Side-chain changes in a minibinder directed at a bacterial PilZ domain

The surface covered by the binder combined strands and adjoining loops of a bacterial PilZ domain-containing protein, presenting both nonpolar side chains and arginines. The 70-residue binder lay against it with two helices and their connecting loop. All structures and binding effects reported here were computed, and none was measured.

Target sequence: MAYTGPERRRYPRIDGRFVVSYRLLDDENNVDVTQTKNLSIGGLLFTTNRPFEVGSNIALEIRLPYDRSPIMLICKVVDSREITKNLIYDTRVKFIATDKRHIKTLSQTVDFYLKKGDTK

Starting binder sequence: MSEKEKIQKFLMKNLNASYYMAYELDEEAKRLADKDDEGYEIVSSMLDKVQEFIDSILNALPEVQKIYDN

Predicted complex (target, then binder):
């Protein structure tokens, strides 16, 4: 029950289970697949099977419903919290040096889900 | 190995397999969508079900830990 306050972040977040693949930027051989818990145009929260140090760089591919091709994102870890001891972590990242085209696609996805939730 | 560890190992194995299943279903759904193929709805529905199953595993893991912690 840690956080219950209103949205105080720079960008709205949407809840969504989007398939991602990821690896440490400097470790090309250790790619894994998981899914997100939420997404914004500035970052995302996803499930990992180990913690990542704050400041670590992650190469991440996210698969969004409105784009056939996955979007390649370079991310920096801002938090990695243990949810289940030694098994499951919630890892949050912010996007760095994001391509303008990727921002547009992310924004369209976020807007779609926000409108869907707002009109419910 | 304890029963706790056996269940955790079993669930983590299936979680990992399910993530890759979701990846494959997502790829196939998008391939079918590009072709306007009628199979899209079936594959997309299966992706949704796999993702619900993933959530069930993620929710079960802390419960297993609570039951056996001590």
């Amino acid at each position: 029950m840690a956080y219950t306050g209103p949205e105080r972040r720079r960008y709205p977040r949407i809840d969504g289970r989007f398939v991602v693949s990821y690896r440490l930027l400097d470790d090309e051989n250790n790619v894994d697949v998981t899914q997100t818990k939420n997404l914004s145009i500035g970052g995302l929260l996803f499930t990992t099977n180990r913690p990542f140090e704050v400041g670590s760089n992650i190469a991440l591919e996210i698969r969004l419903p409105y784009d056939r091709s996955p979007i390649m994102l370079i991310c920096k870890v801002v938090d990695s919290r243990e949810i289940t001891k030694n098994l499951i972590y919630d890892t949050r990242v912010k996007f760095i040096a994001t391509d303008k085209r990727h921002i547009k696609t992310l924004s369209q996805t976020v807007d779609f889900y926000l409108k869907k939730g707002d009109t419910k | 190995m304890s029963e706790k560890e056996k269940i955790q190992k079993f669930l983590m194995k299936n979680l990992n397999a399910s993530y890759y299943m979701a990846y494959e279903l997502d790829e196939e759904a998008k391939r079918l969508a590009d072709k306007d193929d009628e199979g899209y709805e079936i594959v997309s529905s299966m992706l949704d079900k796999v993702q619900e199953f993933i959530d069930s595993i993620l929710n079960a893991l802390p419960e297993v830990q609570k039951i056996y912690d001590n």

Initially, the binder's first helix met target L87, I88, V33 and R63, its loop met target R68, and its second helix ran past target R17, Q35 and I88. Changes always refer to binder residues, and each design was compared with its parent, the best design up to that point.

Design 1. Y19L replaced a first-helix tyrosine that contacted target V33, T34 and Q35 and hydrogen-bonded to T34, while A33L replaced a loop alanine without lasting target contact. Engineered into the starting binder, the pair tightened predicted binding and was carried forward. Binder L19 retained only target T34, and binder L33 remained unengaged. Elsewhere, binder Y23 gained a hydrogen bond to target R63, and binder L58 reached target T47. The smaller residue at 19 may have let the helices settle closer, although neither change was isolated.

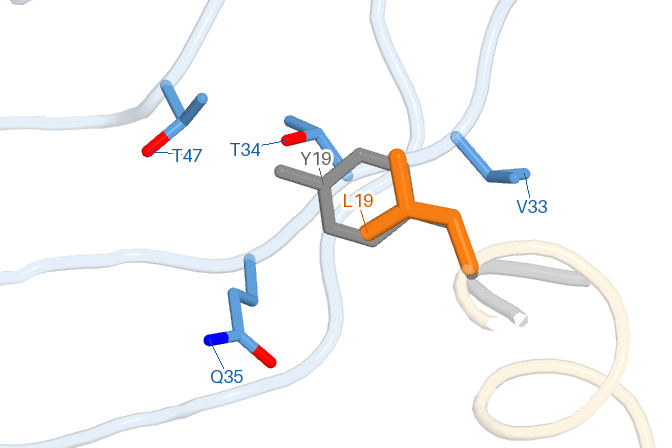
Y19L near target V33, T34, Q35 and T47, with the old side chain in gray, the new one in orange and target residues in blue. Here and below, any dashes link polar atoms that lie close in one sampled model; the text follows the consensus of the predictions, so the two can differ.

Design 2. L15E, E41W, I54M and L58P were combined. Binder L15 had grazed target I88, binder E41 had no persistent partner, binder I54 lay against target Q35, and binder L58 against target T47 and I88. With these in place, predicted binding fell sharply, and the binder could not be placed reliably. Proline within the second helix was a plausible cause, since it interrupts backbone hydrogen bonding, but the other changes may have contributed.

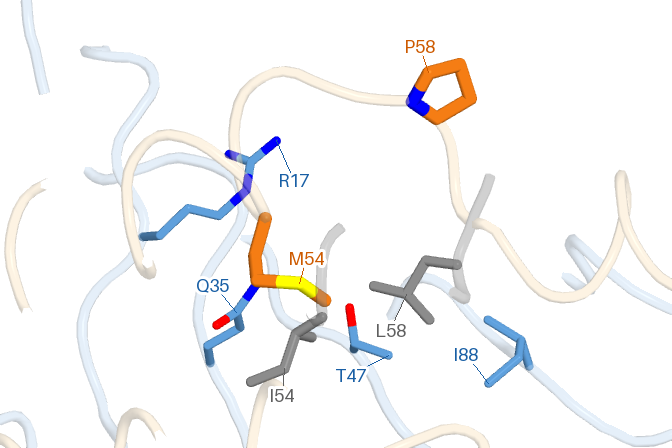
L58P and I54M, overlaid on the parent's pose, near target R17, Q35, T47 and I88.

Design 3. M12I altered a first-helix methionine resting on target L87 and I88. Modelling indicated severely impaired binding, with no dependable bound arrangement. Both side chains are nonpolar, so shape probably mattered: isoleucine branches next to the backbone and lacks methionine's flexible reach.

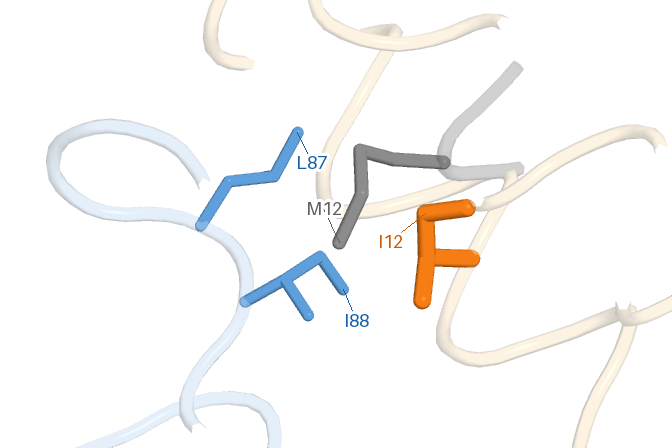
M12I beside target L87 and I88.

Design 4. D26E lengthened a first-helix aspartate that contacted target V19 and formed a salt bridge with target R63. The predicted effect was strongly unfavorable for binding, and the binder's position became uncertain. Because the charge was conserved, the extra methylene presumably misplaced the carboxylate or crowded the site.

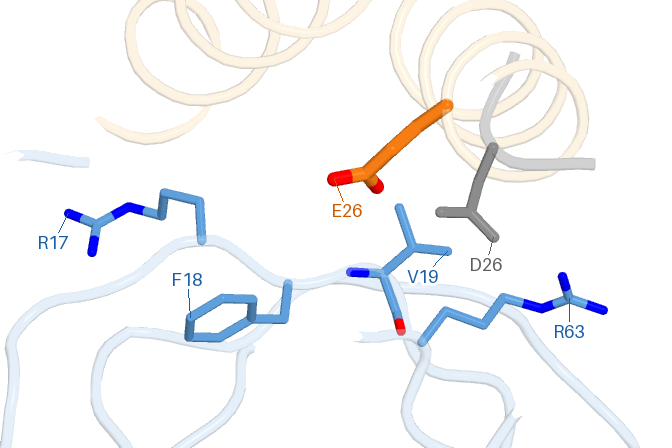
D26E, overlaid on the parent's pose, near target R17, F18, V19 and R63.

Design 5. D55E and L58R were made in the second helix. Binder D55 had formed a salt bridge with target R17 and a hydrogen bond with target Q35, and binder L58 had covered target T47 and I88. Introduced into the parent, they greatly loosened predicted binding, leaving no credible complex. Arginine may have buried a charge against I88, or glutamate may have overshot its partners.

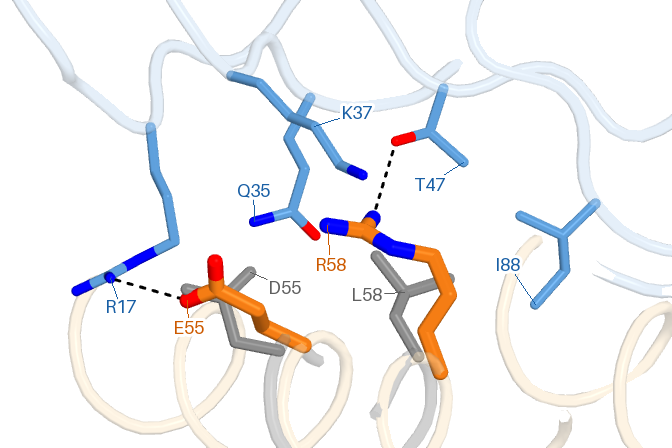
L58R and D55E near target R17, Q35, K37, T47 and I88.

Design 6. A22V enlarged a first-helix alanine that just reached target V19, and Q51V replaced a second-helix glutamine that lay along target R17 and hydrogen-bonded to its backbone. With both present, computed binding dropped steeply. The valines contacted target V19 and R17, respectively, but the hydrogen bond disappeared and the binder shifted, separating its Y20 from target D32 and V33 and its Y23 from target V19. Added bulk at 22 or lost polarity at 51 could have been responsible.

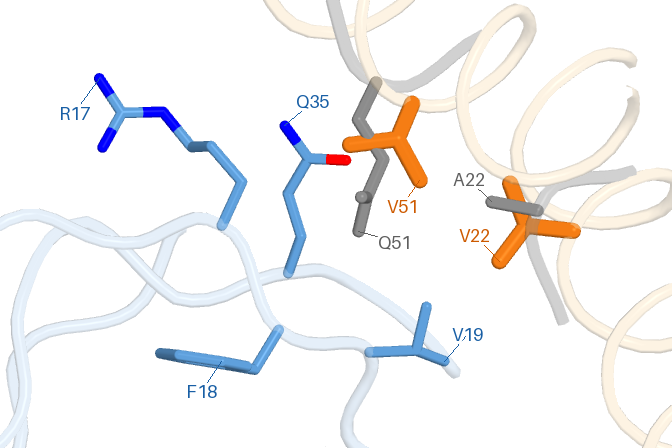
Q51V and A22V near target R17, F18, V19 and Q35.

Design 7. D26E was combined with D34N, Y40E and L47I. Binder D26 had paired with target R63, while binder D34, Y40 and L47 had only brushed target R68, P65 and V19, respectively. The model returned much poorer binding and no trustworthy placement. D26E had done the same alone, so little could be learned about its companions.

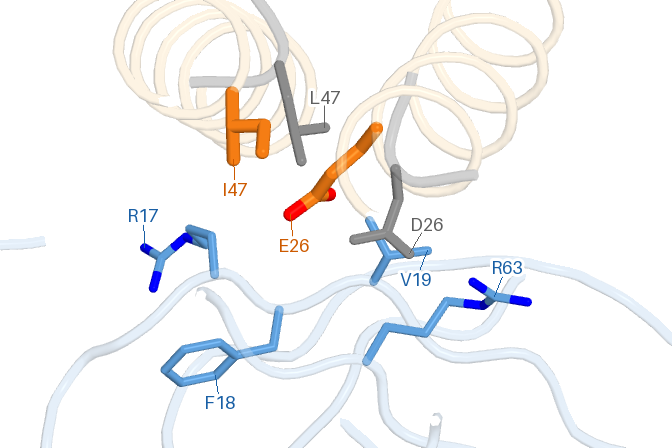
D26E and L47I, overlaid on the parent's pose, near target R17, F18, V19 and R63.

Design 8. D26E, at the salt bridge to target R63, was paired with P62V, which replaced a second-helix proline marginally in contact with target T84. The predicted effect was highly unfavorable, and the binding geometry was unresolved. Any benefit from removing a helical proline evidently did not offset the longer acid.

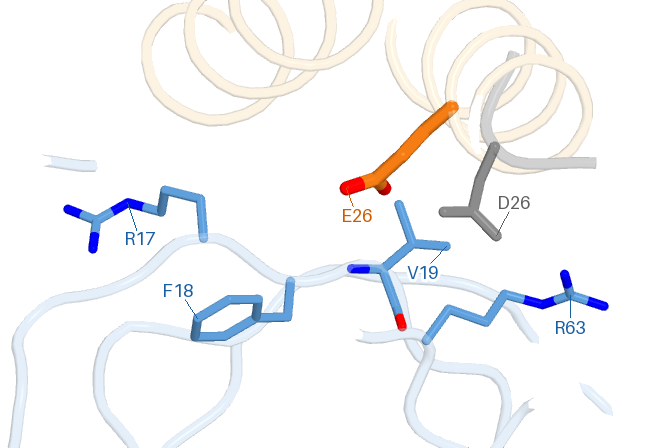
D26E, overlaid on the parent's pose, beside target R17, F18, V19 and R63.

Design 9. L15I, Y20R, Y40E and L58M were made together. Binder L15 and Y40 had lightly touched target I88 and P65, respectively. Binder Y20 had rested on target V33 and hydrogen-bonded to target D32, and binder L58 had met target T47 and I88. Built into the parent, the set weakened predicted binding drastically, and no convincing complex emerged. Exchanging two aromatic rings for charges may have cost nonpolar contact, but no single cause could be assigned.

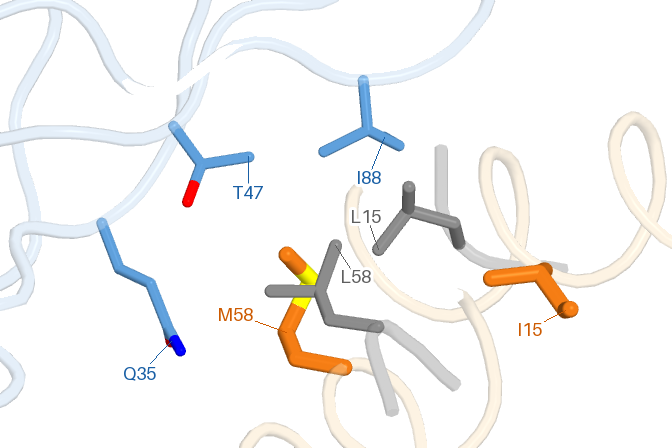
L58M and L15I, overlaid on the parent's pose, near target Q35, T47 and I88.

Design 10. L61Q replaced a second-helix leucine lying against target T84 and I88. With glutamine in place, predicted binding fell. Both contacts persisted, which suggested that chemistry was at fault: an amide beside isoleucine gives up water without offering leucine's hydrophobic surface.

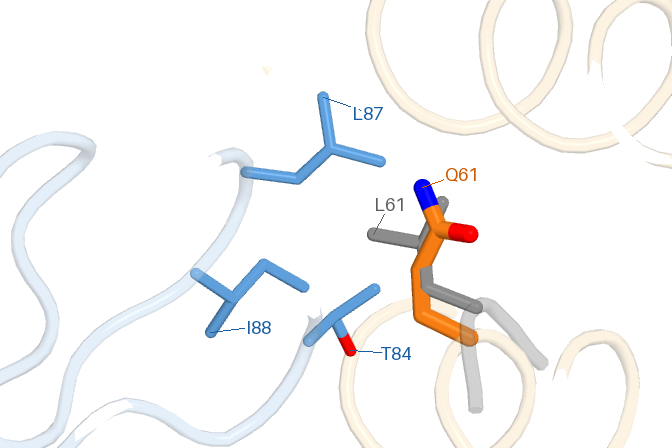
L61Q near target T84, L87 and I88.

Design 11. L58W enlarged the leucine that sat on target T47 and I88. Modelling showed greatly impaired binding. The tryptophan kept both contacts and added target Q35, which binder L19 and Q51 also engaged. In the first helix, however, binder Y20 lost its hydrogen bond to target D32, and binder Y23 and D26 lost close packing with target V33 and R63, respectively. The bulky ring probably levered that helix out of position.

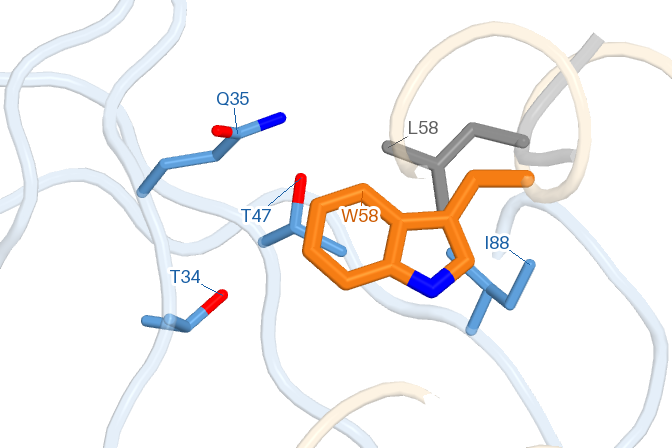
L58W near target T34, Q35, T47 and I88.

Design 12. Y40F removed the hydroxyl from a second-helix tyrosine that skimmed target P65. The predicted effect was favorable for binding, and this design became the parent. The phenylalanine settled against target Y66, binder L33 gained a backbone hydrogen bond with target R68, and binder D48 and Q51 formed polar contacts with target K120. Binder Y20 lost its hydrogen bond to target D32, and binder E27 its salt bridge to target R63. A wholly nonpolar ring probably fitted more readily against this target loop.

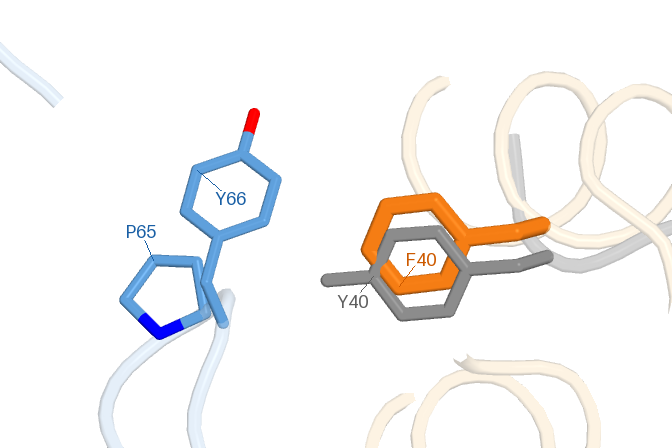
Y40F beside target P65 and Y66.

Design 13. Y23F, D26N, L33M and L47F were combined. Binder Y23 had contacted target V19 and V33 and hydrogen-bonded to target R63, the salt-bridge partner of binder D26. Binder L33 had lain along target Y66, D67 and R68, and binder L47 had grazed target V19. Engineered into the new parent, the changes markedly loosened predicted binding. Both phenylalanines met target V19, but neither 23 nor 26 bonded to target R63, and binder M33 kept only target Y66. Binder K30 also lost its hydrogen bond to the target L64 backbone. These losses apparently outweighed new salt bridges from binder E27 and D34 to target R63 and R68.

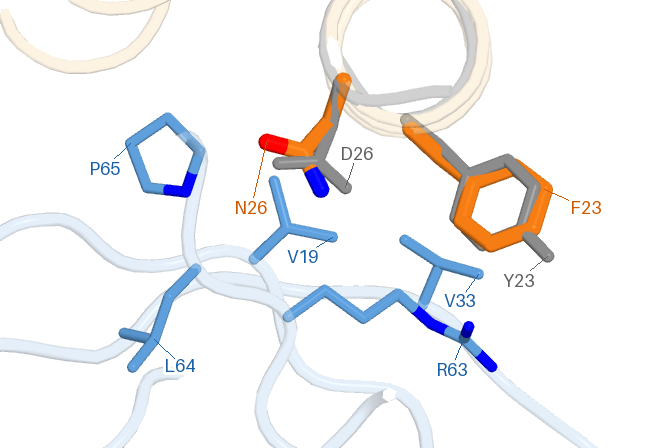
Y23F and D26N near target V19, V33, R63, L64 and P65.

Design 14. Y23K, E27D, L33F and Q51N altered four binder residues. Y23 had contacted target V19, V33 and R63, E27 had brushed target R63, L33 had lined target Y66 to R68, and Q51 had contacted target Q35 and hydrogen-bonded to target K120 and the R17 backbone. With these in place, computed binding declined sharply. Binder K23 and D27 both missed target R63, and binder F33 kept only target Y66. Binder N51 exchanged its hydrogen bonds for one to target Q35, and binder K30 again released target L64. Repulsion between lysine and target R63 was one possible contributor.

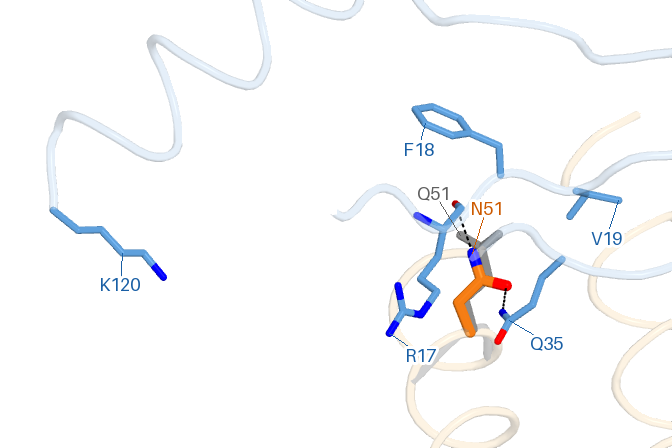
Q51N near target R17, F18, V19, Q35 and K120.

Design 15. Y23N and D26L replaced two residues contacting target V19 and bonded to target R63. They were accompanied by L33F and D34E, where the parent lined target Y66 to R68 and grazed R68, respectively. The model indicated far weaker binding and could not settle on an orientation. Leucine cannot form a salt bridge, which may have mattered, although four changes obscured the cause.

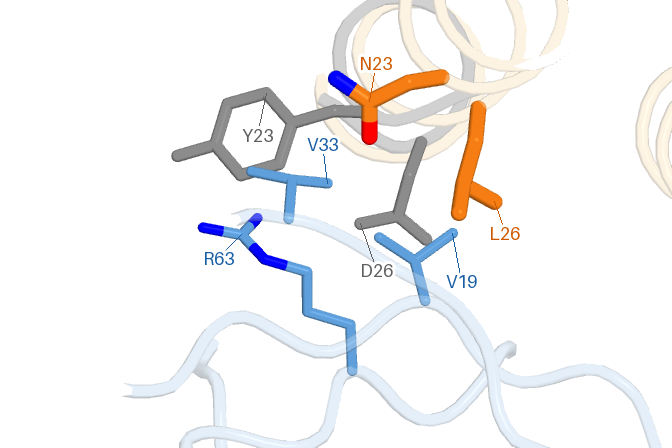
Y23N and D26L, overlaid on the parent's pose, near target V19, V33 and R63.

Design 16. M12I was made in the parent carrying Y40F, where the methionine still rested on target L87 and I88. The predicted effect was strongly unfavorable, again without a reliable complex. Gains at the target's Y66 loop apparently could not compensate for a poor fit here.

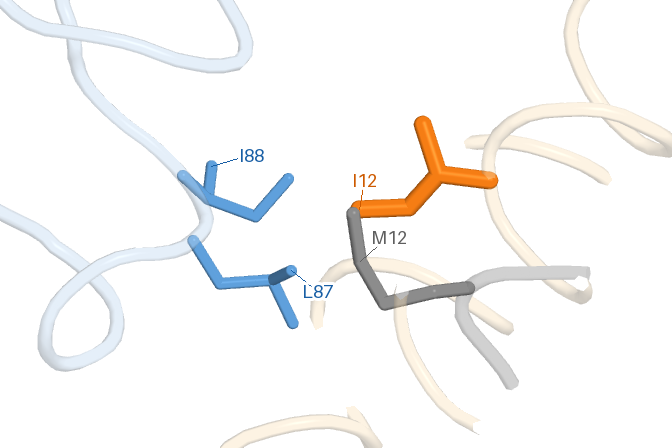
M12I near target L87 and I88.

Design 17. L19V shortened the leucine that contacted target T34. Introduced into the parent, it loosened predicted binding considerably. The valine touched both target V33 and T34, and only the hydrogen bond from binder Q51 to target K120 was lost, so the contacts hardly explained the drop. Valine's lower helix propensity may have contributed.

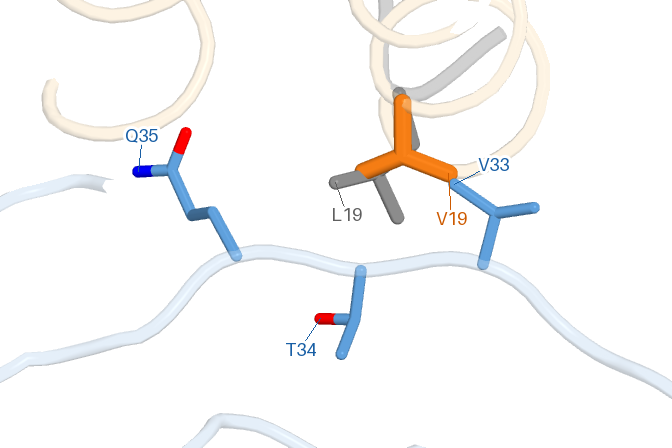
L19V near target V33, T34 and Q35.

Design 18. Y23V, K35E, Q51H and P62Q were combined. Binder Y23 had contacted target V19, V33 and R63, and the loop residue K35 had no lasting partner. Binder Q51 had engaged target R17, Q35 and K120, and binder P62 had skimmed target I83 and T84. With these in place, predicted binding rose, and all four were retained. Binder H51 kept the hydrogen bond to the target R17 backbone, added one to target Q35 and reached target F18. Binder Q62 lay against target I83, and binder E35 approached target R68. Binder V23 touched its partners only lightly, while binder E27 regained its salt bridge to target R63. Better charge matching, a more regular helix and the histidine's contacts may each have helped, but none was isolated.

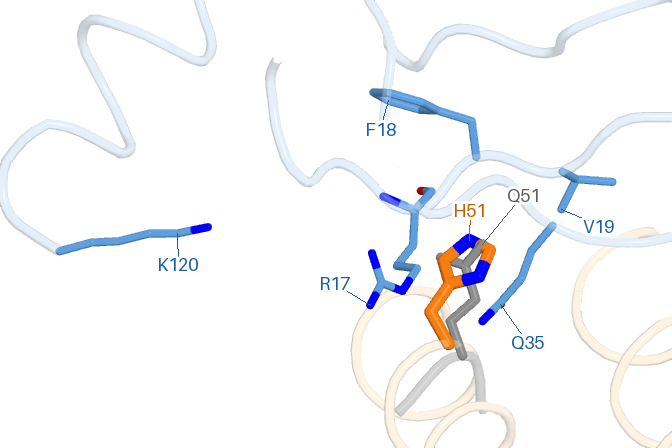
Q51H near target R17, F18, V19, Q35 and K120.

Design 18 was the best overall, carrying Y19L, Y23V, A33L, K35E, Y40F, Q51H and P62Q. Its interface was modelled with confidence, and its predicted binding far exceeded that of the starting binder.

Final binder sequence: MSEKEKIQKFLMKNLNASLYMAVELDEEAKRLLDEDDEGFEIVSSMLDKVHEFIDSILNALQEVQKIYDN

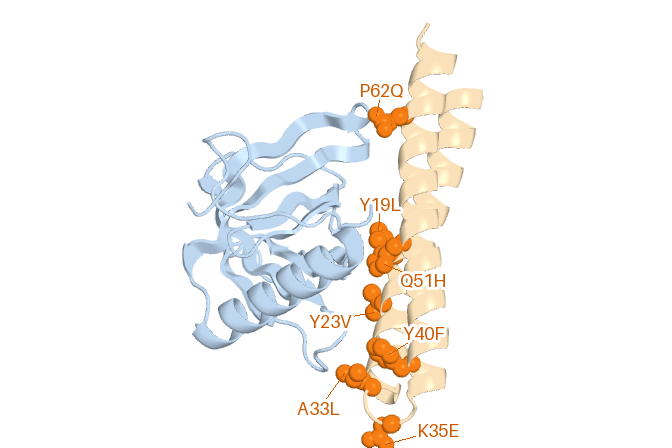
The whole final complex, with the target in pale blue, the binder in pale orange and side chains differing from the start as orange spheres.

The predictions favored nonpolar side chains of particular shapes around target L87 and I88: methionine at binder position 12 and leucines at 58 and 61. Elsewhere they favored leucine over valine at 19, against target V33 and T34, and phenylalanine over tyrosine at 40, beside target Y66. Binder K30 and L33 held the target loop from L64 to R68.

Around the target's arginines, the predictions favored precisely placed polar groups. Binder D26, supported by E27, paired with target R63, and every design replacing D26 fared much worse. Binder D55 and H51 engaged target R17 and Q35, although the evidence at these positions came only from combined changes. Tyrosine at 23 was not essential.

The single changes argued against early branching at binder positions 12 and 19, a longer acid at 26, a bulky ring at 58 and an amide at 61. Conserving charge or hydrophobicity, or adding contacts, did not by itself preserve predicted binding.